The binder covered a surface made mostly of loops on a carbohydrate-binding domain-containing protein from Lacibacter. Prolines, leucines and aromatic rings lay there among acidic side chains and exposed backbone, with an arginine-bearing loop to one side. Nobody measured binding here: all the structures and outcomes came from computational prediction.

Target sequence: MQELRIPYCAVSGELRAAKQLLLAANDFALEQQPWPAYKTDTAVRFSIAHNNEAVFILYRVKEKHVRHVATEVNGAVWEDSCVEFFIAFDEGGYYNCEFNCIGTALIGYGAGRTNRELLPADVVGTVKYDVAMQKEGADYAWELLLQIPAKVFIKHPVTSLSNTAVKVNFYKCGDLLPEPHFISWKNIQTSDPDFHQPAFFGKAVFE

Starting binder sequence: MTKEEIFLEAFERRLKKYNEAMEEGDLEEARFWARLIAVLYLYIKSLEPKPEKLKKIEERAKEFLKEVGMDKKVE

Folding the sequences together gives this model.
């Protein structure tokens, strides 16, 4: 499929109840490892939906090591066990929404890797999350369930998600894990690890 | 290319990019390349058994990270 269709789900009430709705809607894998030098057996899946006012994402991760040092909004979550959602509403720039395995959030906006602006902490703090983690043999299995209000996207007049076409990608990393790695939904073709590649985003539409 | 050749090429390219960014006063860009050297260092450090040919690259990366004040972060 060339386009990710993000279904509408009438999510209301407690965030945790949305998990079953998301799993029933879809289930995708991050299958690309664009920089093979950092090969990993880390497995990442996601489910995604919206209720017109917020984006809901469930990440499910299985990996050998976990790290969760960043505890402050807009902290260095990319150094931890980290999952990411990059979204562009137009050609002017994109939001990088990044979350470690305890739900610490960083959200920025910009046109490329440099000269990015972090969103205000009170805006980023409106993201709601629920986490679960358990040991499974030699690995950790963890889940991060996210509710990202459309109002987080303050650089755009987004009041309603339905029928909005976007470009997106989804990532997993961990720059300071004992075994660093880089996994993506859509492939990236660059010499060095760099997720800030809007040219490689995939098309998506909020239904 | 052998693994040694891949890692050496990557290290040298990232170091060059770091130095160019510093010469231009672009500290944000310089931090990006230093971070990728840290990633390379950690990956080589994690290898068991560690190929002998990678030990020199590992040592060079560690020295660089100490020079730029990142050595504590990669411990």
């Amino acid at each position: 499929m060339q386009e990710l269709r993000i279904p509408y789900c009438a999510v209301s009430g407690e965030l945790r109840a949305a998990k079953q709705l998301l799993l029933a809607a879809n289930d995708f894998a991050l299958e690309q490892q664009p920089w093979p030098a950092y090969k990993t057996d880390t497995a990442v899946r996601f489910s995604i939906a919206h209720n017109n006012e917020a984006v809901f994402i469930l990440y499910r991760v299985k990996e050998k090591h976990v790290r969760h040092v960043a505890t402050e909004v807009n902290g260095a979550v990319w150094e931890d066990s980290c999952v990411e959602f990059f979204i562009a509403f137009d050609e002017g720039g994109y939001y990088n929404c990044e979350f470690n395995c305890i739900g610490t959030a960083l959200i920025g906006y910009g046109a490329g890797r440099t000269n990015r602006e972090l969103l205000p902490a009170d805006v980023v703090g409106t993201v709601k999350y629920d986490v679960a983690m358990q040991k499974e043999g030699a690995d950790y299995a963890w889940e991060l369930l996210l509710q990202i209000p459309a109002k987080v996207f303050i650089k755009h007049p987004v009041t309603s998600l339905s029928n909005t076409a976007v470009k997106v990608n989804f990532y997993k990393c961990g720059d300071l894990l004992p075994e660093p790695h880089f996994i993506s939904w859509k492939n990236i073709q660059t010499s060095d690890p760099d997720f800030h590649q809007p040219a490689f985003f995939g098309k998506a539409v909020f239904e | 290319m052998t693994k040694e050749e891949i890692f050496l090429e990557a290290f040298e390219r990232r170091l060059k990019k770091y130095n160019e960014a510093m010469e231009e006063g672009d500290l944000e860009e310089a931090r990006f390349w230093a971070r990728l050297i840290a990633v390379l260092y950690l990956y080589i450090k994690s290898l068991e058994p560690k190929p002998e040919k990678l030990k020199k690259i590992e040592e060079r990366a560690k020295e660089f990270l100490k020079e730029v004040g990142m050595d504590k972060k990669v411990e």

The 75-residue binder made most of its contacts through its second helix. At one end, its Glu28, Glu29 and Phe32 met the target loop around Arg113. In the middle, its Trp33 and Leu36 lay against target Asp192, Arg35 reached target Trp78 and Asp175, and Val39 sat among target Tyr38, Asp175, Pro180 and Phe182. Binder Leu42 and Tyr43 continued the stripe. From the first helix, Arg13 and Arg14 formed salt bridges with target Asp192, while Lys73 in the fourth paired with target Glu79.

The predicted effect of the first candidate, Y43R, was stronger binding. Binder Tyr43 had rested against target Ala37 and Tyr38 and hydrogen-bonded to the Ala37 backbone. Arginine kept that bond and the Tyr38 contact, so the contacts alone did not explain the gain, although a flexible, positive hydrogen-bond donor plausibly suits exposed backbone carbonyls. This became the running best.

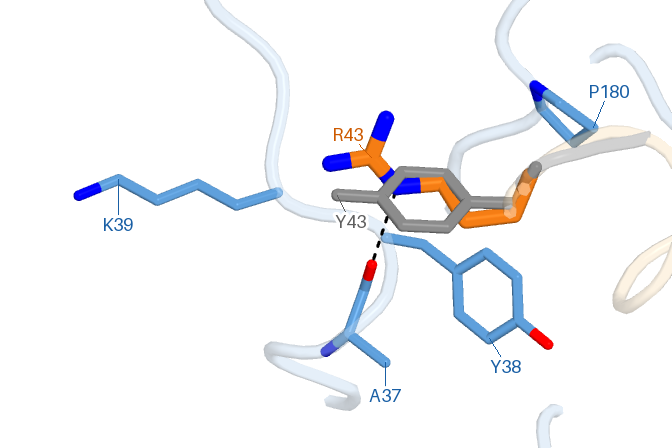
Y43R beside target Ala37, Tyr38, Lys39 and Pro180, with the old side chain gray, the new one orange and target residues blue. Each close-up shows one of several predicted models, with close polar atoms joined by dashes; the text counts only contacts that most of the models share.

When the binder took on E28M+F32Y, its predicted engagement was severely impaired. Methionine lost the hold that Glu28 had on target Thr114 and the Asn115 backbone. Tyr32 stayed against target Arg113 but exchanged the Asp194 contact for a hydrogen bond to the Pro193 backbone. Either replacement could have been responsible, and neither was kept.

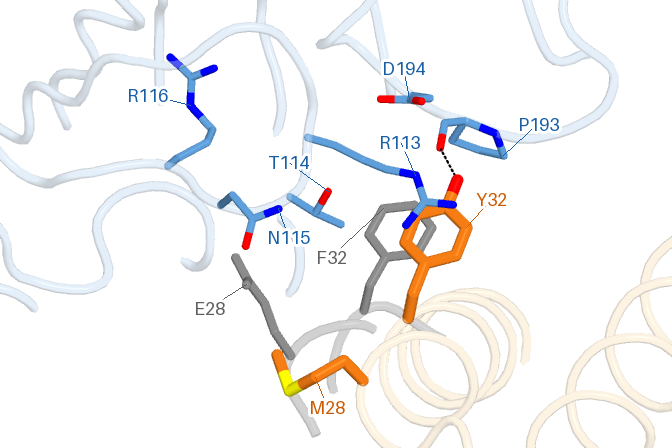
E28M+F32Y with target Arg113 through Arg116, Pro193 and Asp194.

I'd call W33R a heavy loser for predicted binding. The binder's tryptophan had lain against target Asp192. Arginine made a salt bridge there instead, but came close to the like-charged target Arg113, and binder Arg35 lost touch with target Trp78. I suspect a further charge was a poor substitute for an aromatic ring beside an aspartate already served by binder Arg13 and Arg14.

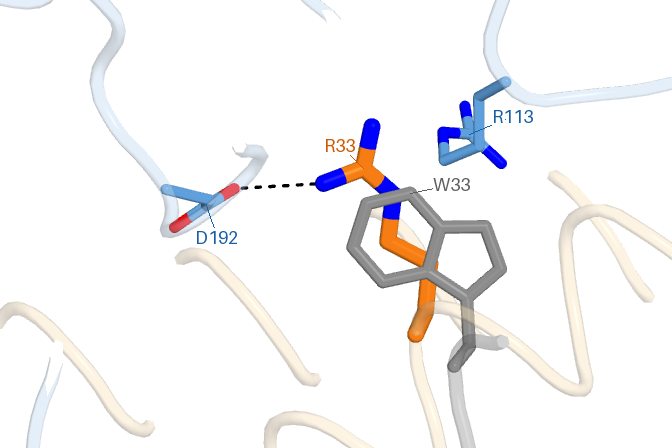
W33R with target Arg113 and Asp192.

E28N was worth a look, because it left predicted binding about where it was. Asparagine made no lasting contact with the target, giving up both Thr114 and the Asn115 backbone. Those contacts therefore seemed dispensable, which cast suspicion on F32Y in the earlier pair without proving the case. The running best kept Glu28.

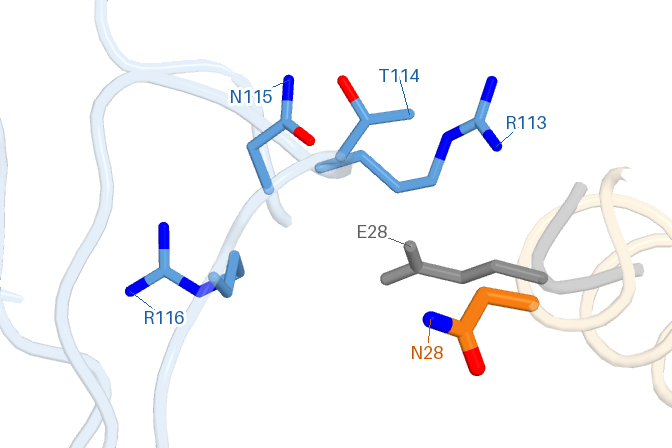
E28N beside the target loop from Arg113 to Arg116.

Once V39D was introduced, modelled binding weakened sharply. Aspartate still touched target Tyr38 and Pro180, but lost valine's contact with Phe182 and brought a negative charge up to Asp175. Binder Arg35 again left target Trp78. Enclosing a carboxylate in a largely nonpolar hollow, next to another carboxylate, was probably expensive.

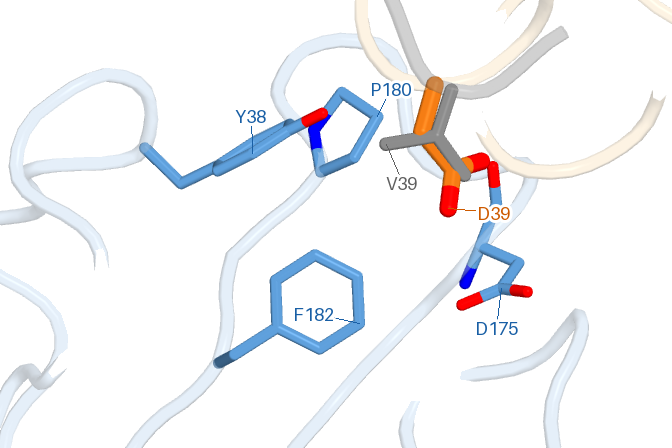
V39D among target Tyr38, Asp175, Pro180 and Phe182.

Consider next F32Y+R43F, which made predicted binding much worse. Binder Tyr32 again traded target Asp194 for the Pro193 backbone. Phe43 lay against target Ala37, Tyr38 and Pro180, but its ring could not make arginine's hydrogen bond to the Ala37 backbone. The pair alone could not show how the cost was divided.

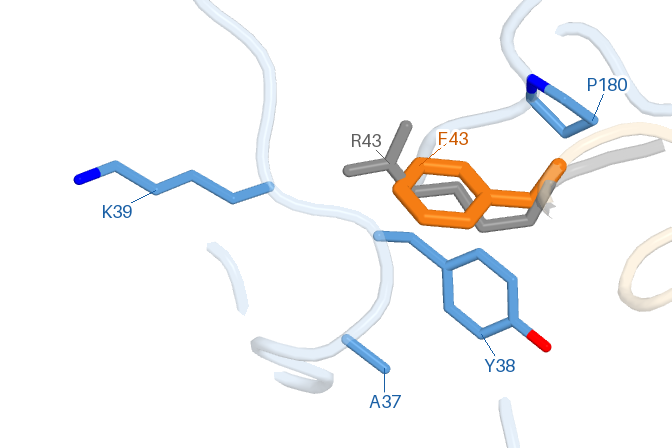
R43F with target Ala37, Tyr38, Lys39 and Pro180.

The expected effect of I6M+V39T was binding neither stronger nor weaker. In the binder's first helix, Ile6 had only grazed target Ala37, whereas methionine settled against Pro36 and Ala37. Thr39 lost target Phe182 but hydrogen-bonded to Tyr38, and binder Arg43 moved its bonding from the Ala37 backbone to that of Lys39 and Pro180. Threonine, neutral and shaped like valine, seemed tolerable, though Met6 may have offset a cost. Binder Arg35 left target Trp78 here too, so that loss did not always spell trouble. Neither replacement was retained.

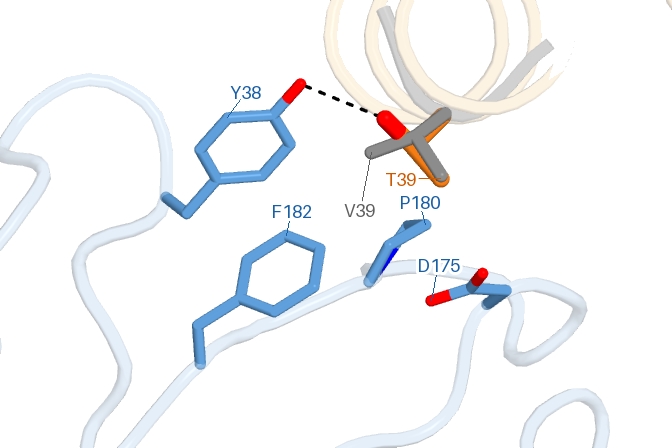
V39T among target Tyr38, Asp175, Pro180 and Phe182.

When the binder took on R43F alone, its computed engagement fell steeply. Phenylalanine touched target Ala37 and Tyr38 but made no backbone hydrogen bond. This replacement was thus sufficient for a large loss even without F32Y, and I inferred that position 43 needed a donor for the target's backbone.

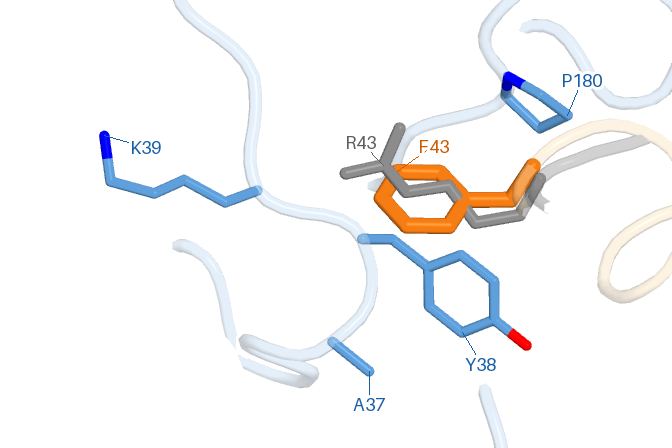
R43F beside the target's Ala37 to Lys39 stretch and Pro180.

I'd call F32D a loser for predicted binding. Phenylalanine had lain against target Arg113 and Asp194; aspartate kept only Arg113, through a salt bridge. Meanwhile binder Glu29 lost its own bridge to that arginine. The binder had apparently swapped one ion pair for another and surrendered a ring's worth of packing.

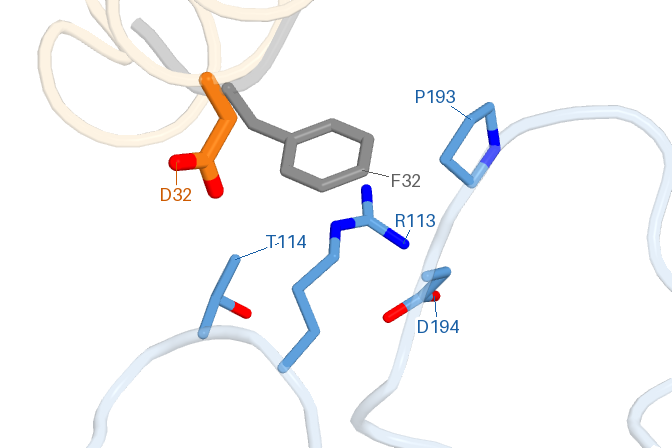
F32D with target Arg113, Thr114, Pro193 and Asp194.

L40I+R43Y deserved a look, because it impaired modelled binding. Binder residue 40 only brushed target Tyr38, whether leucine or isoleucine. Tyr43 hydrogen-bonded to the target's Ala37 backbone and touched Tyr38 and Pro180. Since this undid the first candidate's replacement, the return to tyrosine was the likelier cause, though Ile40 was not tested separately.

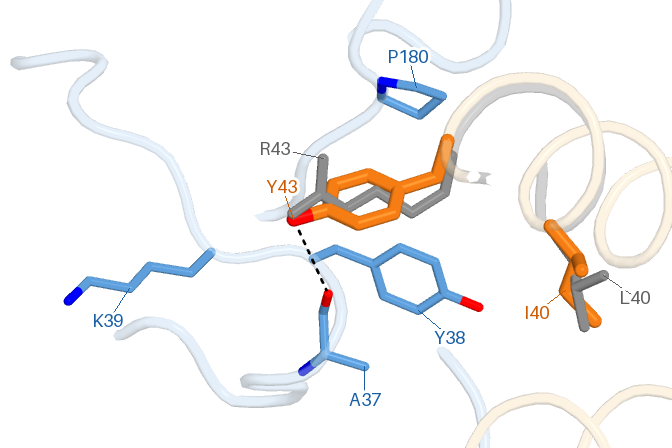
L40I+R43Y with target Ala37, Tyr38, Lys39 and Pro180.

With V39I+S46E introduced, binding was predicted to weaken greatly. Isoleucine, though larger than valine, lost target Phe182, and binder Leu36 and Arg35 came away from target Asp192 and Trp78, respectively. Ser46 had skimmed target Pro178 and Glu179, while glutamate skimmed only Pro178. The extra bulk may have displaced the helix, or the new acid may have been unwelcome near Glu179.

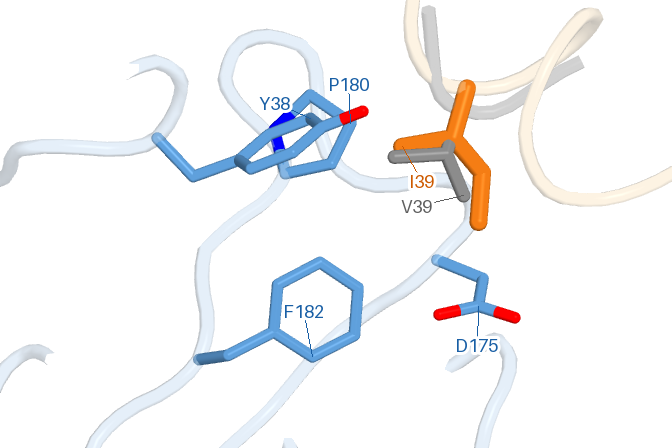
V39I among target Tyr38, Asp175, Pro180 and Phe182.

Then came L42N+R43E, which substantially worsened expected binding. Asn42 kept leucine's contact with target Leu176 and bonded to the Leu177 backbone, but let go of Pro180. Glu43 touched target Tyr38 and Pro180 without bonding to the Ala37 backbone. The pair removed both a hydrophobic side chain and a donor, and either loss could have mattered.

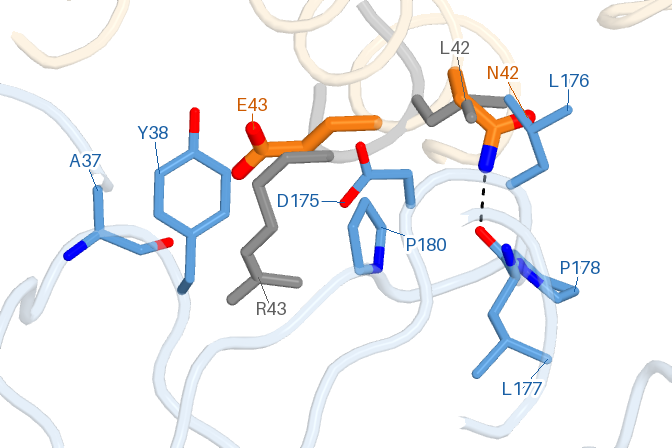
L42N+R43E with target Ala37, Tyr38, Asp175 through Pro178, and Pro180.

The predicted effect of E29Q+L36M was much weaker binding. Glutamine reduced the binder's salt bridge with target Arg113 to a hydrogen bond, while adding contact with Thr114. Met36 kept target Pro193 but lost Asp192, and binder Phe32 slipped off target Asp194. These conservative replacements seemed to loosen adjoining parts of the interface, though their shares remained unknown.

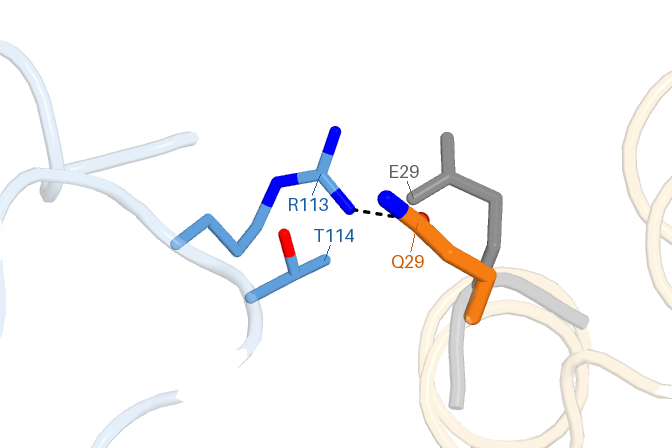
E29Q with target Arg113 and Thr114.

When the binder took on W33Q+L36R, its predicted engagement was badly impaired. The complex could not be placed reliably, so there were no new contacts to interpret. Trp33 and Leu36 had covered target Asp192 and Pro193 between them, and making both polar probably removed an important nonpolar patch.

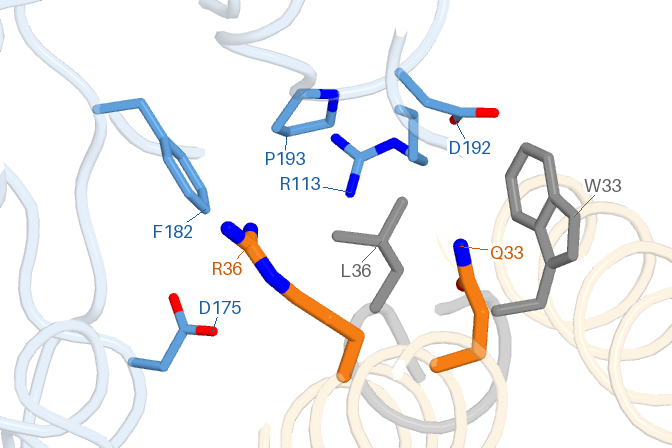
W33Q+L36R in an uncertain placement near target Arg113, Asp175, Phe182, Asp192 and Pro193.

I'd call A10D+E48K a winner for predicted binding. Neither Ala10 in the binder's first helix nor Glu48 in a loop had made steady target contact, and Lys48 made none either. Asp10 came within range of target Asp192, a like charge, so the contacts did not explain the gain. Asp10 might have steadied the binder's nearby Arg13 and Arg14, or Lys48 might have helped through longer-range electrostatics. Both replacements joined Y43R in the running best.

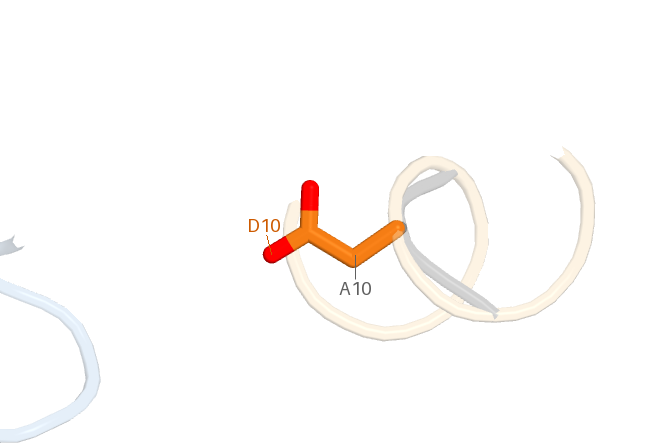
A10D, with no target residue close enough to be drawn.

W33R+V39I merited a look, because it sharply reduced computed binding. Arg33 again replaced the ring's contact with target Asp192 by a salt bridge, and Ile39 kept target Phe182 this time but lost Tyr38. New bridges from binder Lys17 to target Asp192 and from binder Arg43 to target Glu179 did not compensate. W33R had already been costly alone, so this said little about isoleucine.

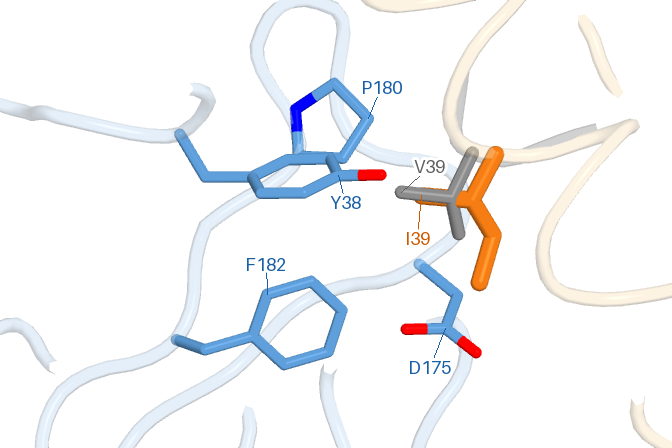
V39I with target Tyr38, Asp175, Pro180 and Phe182.

When R14Y was introduced, predicted binding stayed about the same. Binder Arg14 had hydrogen-bonded to target Tyr38 and formed a salt bridge with Asp192. Tyrosine gave up both, but lay against Asp192 and hydrogen-bonded to it. A positive charge thus seemed optional here, perhaps because binder Arg13 still supplied one. The running best kept Arg14.

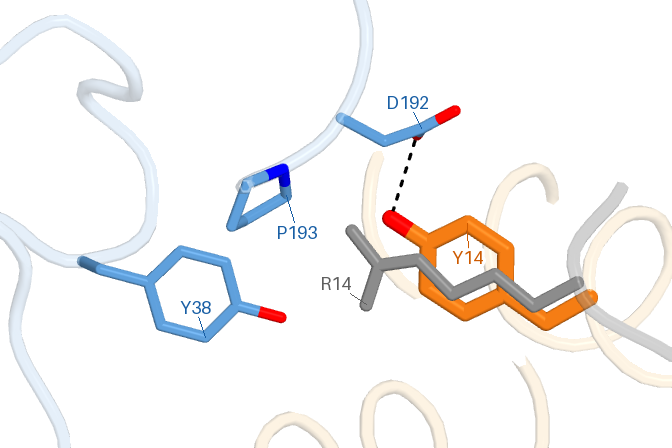
R14Y with target Tyr38, Asp192 and Pro193.

Consider R14Y+W33R, which left modelled binding roughly unchanged. Tyr14 hydrogen-bonded to target Tyr38 and covered Asp192 and Pro193, while Arg33 bridged to Asp192. Arg33 was still close to target Arg113, so that repulsion alone could hardly explain its earlier losses. My reading was that the binder's ring and charge had traded places, restoring aromatic cover without crowding in another arginine. The pair was not adopted.

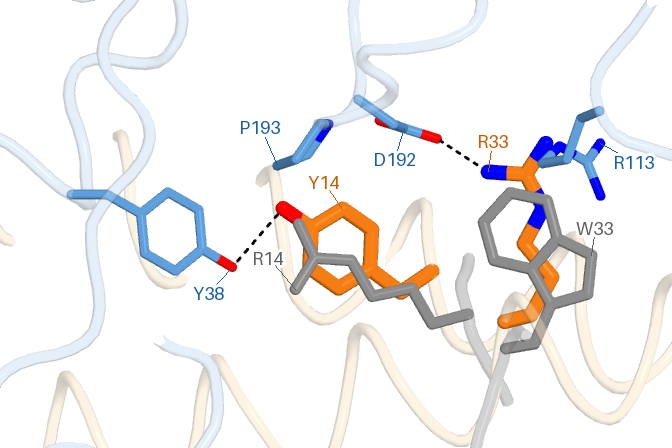
R14Y+W33R with target Tyr38, Arg113, Asp192 and Pro193.

The best design overall carried A10D+Y43R+E48K. It was predicted to bind far better than the start, with a confidently modelled interface.

Final binder sequence: MTKEEIFLEDFERRLKKYNEAMEEGDLEEARFWARLIAVLYLRIKSLKPKPEKLKKIEERAKEFLKEVGMDKKVE

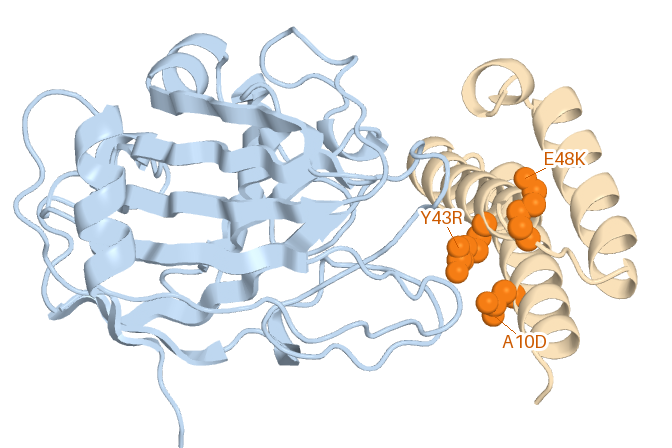
The final complex, with the target pale blue, the binder pale orange and the side chains that differ from the start as orange spheres.

For this target, the predictions favored a second helix with a nonpolar center and polar groups at its edges. Binder position 39 wanted a small, uncharged side chain among target Tyr38, Pro180 and Phe182: valine served, and threonine passed alongside Met6. Position 43 did best with arginine, which bonded to the target backbone at Ala37 and Lys39. Phenylalanine at 32 suited target Arg113 and Asp194. Around target Asp192, the favored arrangement combined positive charge with an aromatic ring, either Trp33 with Arg14 or Tyr14 with Arg33.

Binder Glu29, Leu36 and Leu42 looked worth keeping, although they were changed only in pairs. The salt bridges from binder Arg13, Arg35 and Lys73 remained in the final design but were never tested by replacement. Position 28 could spare its contacts, and Asp10 with Lys48 was favored for reasons that stayed unclear. The predictions argued against an acid at 32 or 39, phenylalanine at 43, and removing the ring at 33 without supplying another nearby. A new salt bridge did not by itself make up for lost aromatic packing.